The binder covered a patch of short helices and loops on the TIR domain of human Toll-like receptor 5 (TLR5), where aromatic, aliphatic and charged side chains lie close together.

Target sequence: YKYDAYLCFSSKDFTWVQNALLKHLDTQYSDQNRFNLCFEERDFVPGENRIANIQDAIWNSRKIVCLVSRHFLRDGWCLEAFSYAQGRCLSDLNSALIMVVVGSLSQYQLMKHQSIRGFVQKQQYLRWPEDLQDVGWFLHKLSQQI

Starting nanobody (VHH) sequence: EVQLVESGGGLVQPGGSLRLSCAASGFTFSDYNMGWFRQAPGQEREFVALINMSGGATVYSDSAKGRFTISRDNAKNTVYLQMNSLKPEDTGVYFCAAVEYQFDAEQEYDYWGQGTQVTVSS

Predicted complex (target, then binder):
């Protein structure tokens, strides 16, 4: 695989993704970091078809990390990417799709979205912590799953 | 338009108390974590307290622990800072701030208020 993980997130969440995740996980942000990550704002080819870039990112990445926020759930491209990544995971005995819930989203709110409902019902997701003292533990746990 | 408007600042004697309020508008208040920061003249802005969006978790600076209490009322779109046992070193402009997702107490926040002056002197 070209990448350890593709990070799929709404562009509205980019500042948070950069400061909370990329600076701690991505090797291009620090040589002390563990992972060669892919994300749209840096790694997509300008002028190329967006769905083709998403599909290439999913197939060239060992893991797919979907950062499910209210902005993610309002973005048809993000939901389509989640569904496409699930299709790849069905052809793989080990799940490549990691779902992370970010922000104020209840299980009831998450269950409204058919694309993610299977993961929500099985509790197959991580939740970004509400308590700052838990952030270090979360980053460690996410790193273990990637 | 997003607005954060602080109030409740003023002049108080050492050992006194003040309650700051910050009224929020222009965004869904219950989706945001809220913080208080302060800045003394000639110094950098420093973190004071943070409360998560539900009100269930709080973080305080070392100087605020045991003396200050952050709280929020999501029905009134308001965050509060109760400041007790005030000291001259607490003097400064106190700013309210909002961020959708927290990762560090001293992170950059999405929205900032204009500040309210707190002066602690005899």

Numbering ran sequentially along each chain, without an antibody scheme. On the target, helices supplied Asp13, Trp16, Asn19, Ala20, Arg70, His71 and Leu132, a strand supplied Val102, and loops supplied Ser69, Gly103, Ser104, Trp128, Glu130 and Asp131. Each candidate was made by substitution in the best design so far. All structures and outcomes were computed predictions, and none was measured in an assay.

With N52K in CDR2, the complex was predicted to be less stable than that of the starting design. Neither binder could be placed reliably on the target, so no contact explained the difference. The starting design was retained.

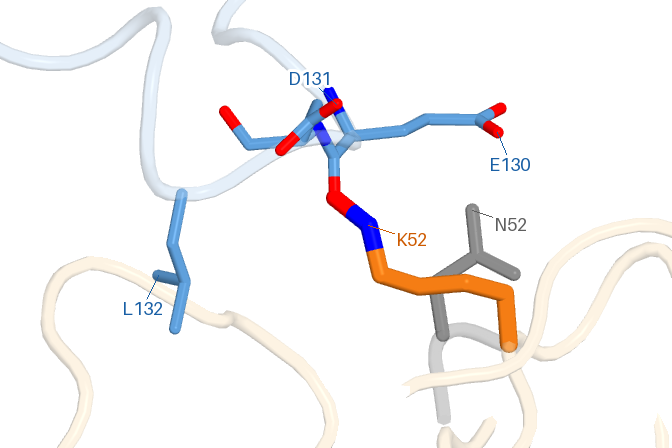
N52K with target Glu130, Asp131 and Leu132, showing the old side chain in gray, the new one in orange and target residues in blue. Here and below, any dashes link polar atoms that lie close in one sampled model; the text counts only contacts that most of the models share.

The predicted affinity of the CDR3 candidate Y101L/F103M came out behind that of the starting design. Its binding mode was also uncertain, and the effects of the two substitutions could not be separated. Neither was kept.

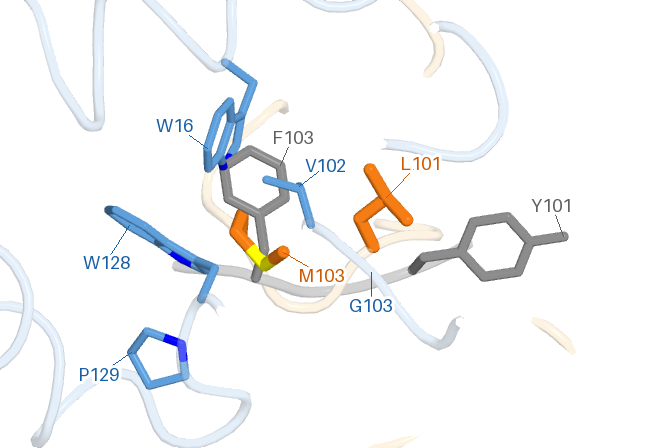
Y101L/F103M with target Trp16, Val102, Gly103 and Trp128.

The binder bearing N52T/A57S was modelled to engage the target far more tightly than the starting design. A well-defined complex emerged, with CDR2 Thr52 against target Glu130 and Ser57 against target Asp131. Small hydroxyl side chains plausibly suited this acidic loop, although neither substitution could be credited alone. This candidate became the best design so far.

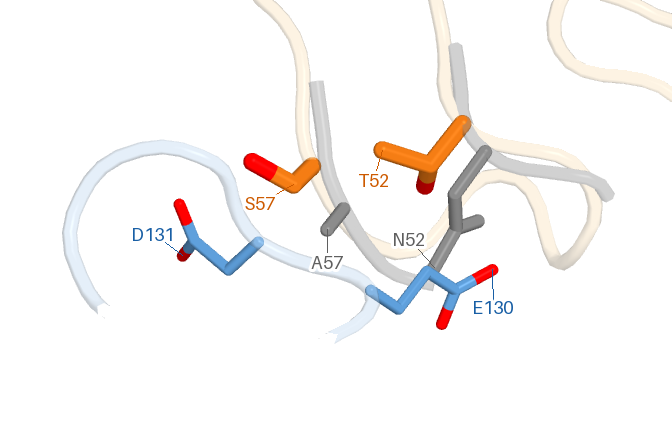
N52T/A57S with target Glu130 and Asp131.

Once the binder acquired D31L/S57A, the complex was expected to be far less stable. CDR1 Asp31 had formed a salt bridge with target Arg70 and touched target Ser104, while binder Ser57 had met target Asp131. With both polar groups removed, the binder no longer had a reliable placement. Either loss might have been responsible, and both substitutions were discarded.

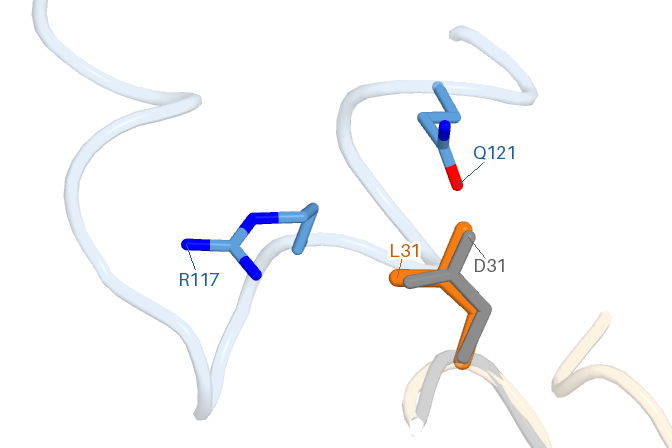
D31L with target Arg117 and Gln121.

Set against the best design so far, D31Y came out about even in computed affinity. Tyrosine could not form the salt bridge but still lay against target Arg70 and Ser104, and binder Leu50 gained contact with target Leu132. Packing may have compensated for the lost charge pair. Asp31 stayed in place.

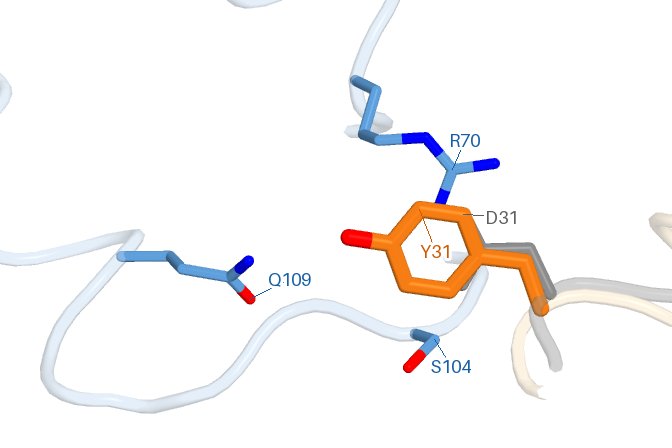
D31Y with target Arg70, Ser104 and Gln109.

The E100Y candidate was predicted to bind about as tightly as the best design so far. CDR3 Glu100 had formed a salt bridge with target Arg70, whereas tyrosine rested against target Arg70, Gly103 and Ser104 and hydrogen-bonded to the Ser104 backbone. Binder Tyr32 and Tyr101 gained hydrogen bonds to target Arg70 and Asp13, respectively, and binder Leu50 reached target Leu132, but binder Asp31 also lost its salt bridge. Gains and losses appeared to cancel, and Glu100 was retained.

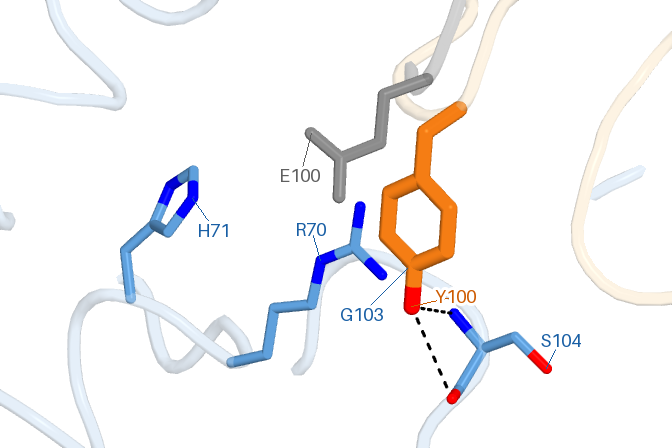
E100Y with target Arg70, His71, Gly103 and Ser104.

With Q102I in CDR3, the modelled complex was about as stable as before. Like glutamine, isoleucine made a backbone hydrogen bond to target Trp128 and contacted target Leu132. Binder Glu100 exchanged its salt bridge with target Arg70 for a hydrogen bond to target His71. Added hydrophobicity alone seemed to offer little here, and the substitution was not kept.

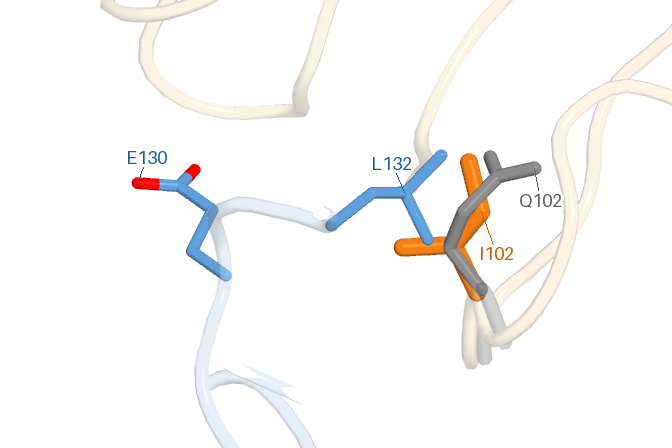
Q102I with target Glu130 and Leu132.

The predicted affinity of Q102M came out far ahead of that of the best design so far. Methionine preserved the contacts with target Trp128 and Leu132 and added a backbone hydrogen bond to target Trp16. Being nonpolar unlike glutamine, and unbranched unlike isoleucine, it may have let the CDR3 backbone settle more favorably between the tryptophans. Met102 was carried forward.

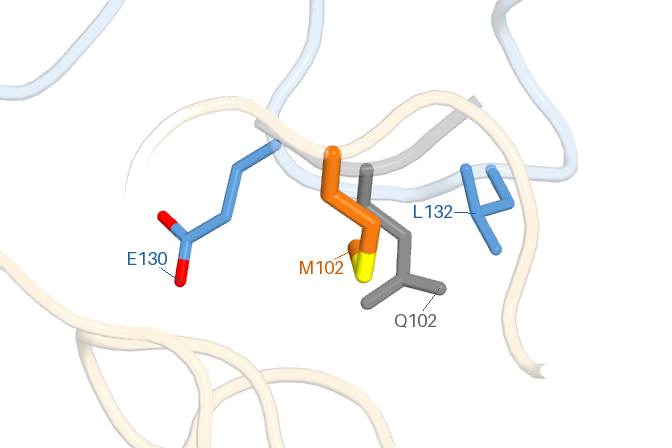
Q102M with target Glu130 and Leu132.

The binder carrying D31T/M53Y was expected to hold the target about as tightly as the best design so far. Thr31 still touched target Ser104 but lacked the aspartate's hydrogen bond to it and the salt bridge to target Arg70. In CDR2, Tyr53 covered target Ser104 and Glu130 as methionine had, without the backbone hydrogen bond to Glu130. The ring may have offset these polar losses, but the contacts did not establish this. The pair was set aside.

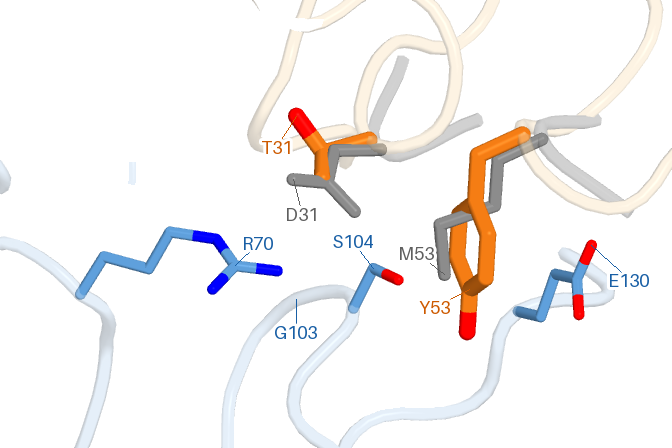
D31T/M53Y with target Arg70, Gly103, Ser104 and Glu130.

Introducing M53N/S54R made the predicted complex far less stable. Asn53 only grazed target Ser104 and Glu130, where methionine had packed. Arg54 gave up the serine's hydrogen bonding to target Glu130 and brought a positive charge near target Arg127. Binder Ser57 also lost its hold on target Asp131, and binder Asp31 its hydrogen bond to target Ser104. Poorer packing and charge repulsion probably combined to loosen CDR2, and neither substitution was kept.

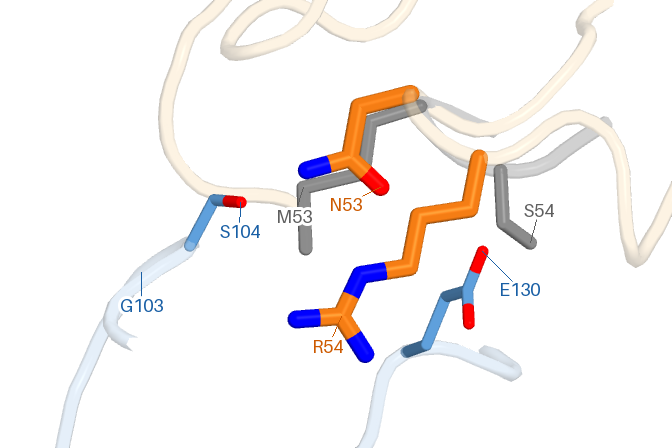
M53N/S54R with target Gly103, Ser104 and Glu130.

In computed affinity, N33H/M53F came out ahead of the best design so far. CDR1 Asn33 had made no consistent contact, and histidine merely brushed target Glu130. Phe53 lost the backbone hydrogen bond to Glu130 but extended its packing from target Ser104 and Glu130 to Gly103. A flat ring could suit the backbone exposed at a glycine, although its effect was not isolated from that of His33. Both substitutions were carried forward.

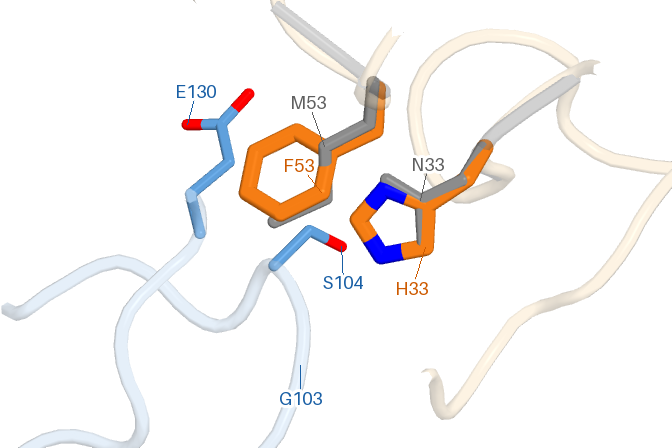
N33H/M53F with target Gly103, Ser104 and Glu130.

The binder bearing Y101S was predicted to engage the target far less tightly than the best design so far. CDR3 Tyr101 had nestled among target Trp16, Ser69, His71, Val102 and Gly103, with a hydrogen bond to the backbone of target Arg70. Serine was presumably too small to fill this space, and the binding mode became uncertain. Tyr101 was retained.

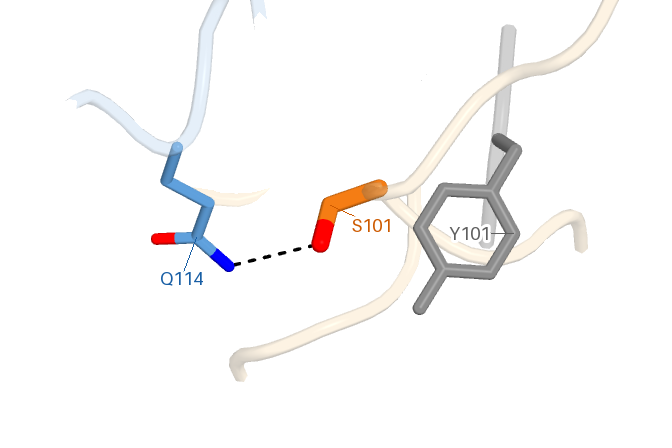
Y101S with target Gln114.

With M102I/F103I, the complex was computed to be far less stable. Ile102 kept the contacts with target Trp128 and Leu132 but lost the backbone hydrogen bond to target Trp16. Ile103 touched target Trp16, Asn19 and Ala20, as phenylalanine had. Elsewhere, binder Tyr101 lost contact with target Ser69 and its bond to the Arg70 backbone, and binder Ser57 no longer packed against target Asp131, although binder His33 and Leu50 gained packing. The earlier results at position 102 suggested that removing methionine contributed, leaving the share of F103I unknown. The candidate was discarded.

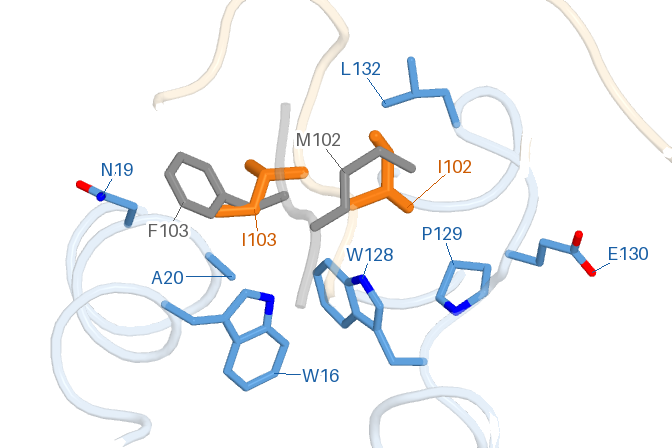
M102I/F103I with target Trp16, Asn19, Ala20, Trp128 and Leu132.

The predicted affinity of G56N/Y101L was about level with that of the best design so far. CDR2 Asn56, like glycine, only skimmed target Glu130. Leu101 kept contact with target Trp16 and Val102 and reached target Asp13, but gave up the tyrosine's other contacts, including its hydrogen bond. Binder Asp31 gained packing against target Arg70, while binder Ser57 lost its hydrogen bond to target Asp131. The contrast with serine suggested that hydrophobic bulk mattered at position 101, though leucine had fared worse when paired with F103M in the starting design. Neither substitution was adopted.

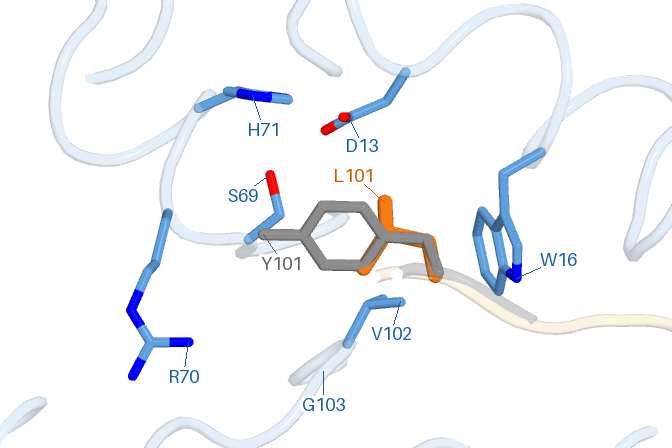
Y101L with target Asp13, Trp16, Ser69, Arg70, His71, Val102 and Gly103.

The best design overall was the N33H/M53F candidate, which differed from the start by N33H/N52T/M53F/A57S/Q102M. It was predicted to bind far better than the starting design, through a confidently modelled interface.

Final sequence: EVQLVESGGGLVQPGGSLRLSCAASGFTFSDYHMGWFRQAPGQEREFVALITFSGGSTVYSDSAKGRFTISRDNAKNTVYLQMNSLKPEDTGVYFCAAVEYMFDAEQEYDYWGQGTQVTVSS

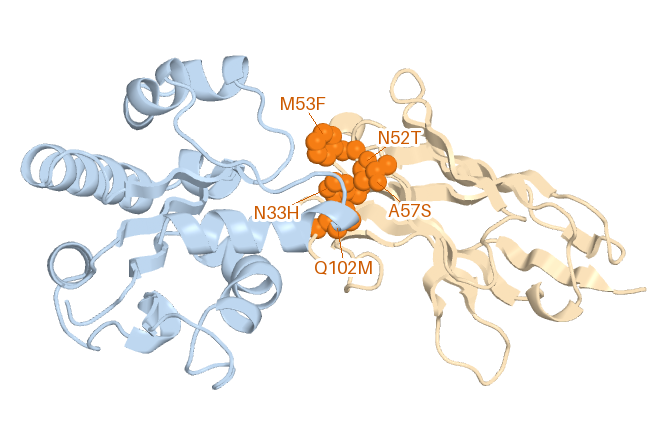
The whole final complex, with the target in pale blue, the binder in pale orange and side chains that differ from the start as orange spheres.

Taken together, the predictions favored a hydrophobic CDR3 segment around target Trp16. This meant a bulky residue at binder position 101, flexible methionine at 102 beside target Trp128 and Leu132, and phenylalanine at 103, which was only ever replaced alongside another substitution. In CDR2, they favored small hydroxyl side chains at 52, 54 and 57, hydrogen-bonded to target Glu130 and Asp131, with a large, mostly nonpolar residue at 53, best of all phenylalanine accompanied by His33. Binder Asp31 and Glu100 paired with target Arg70, but either could give way to tyrosine at little predicted cost.

The predictions argued against lysine at binder position 52 and serine at 101. They also disfavored the pairs D31L/S57A, M53N/S54R, M102I/F103I and Y101L/F103M, each of which removed either a CDR2 serine facing the acidic loop or CDR3 side chains that met target Trp16 in the final complex.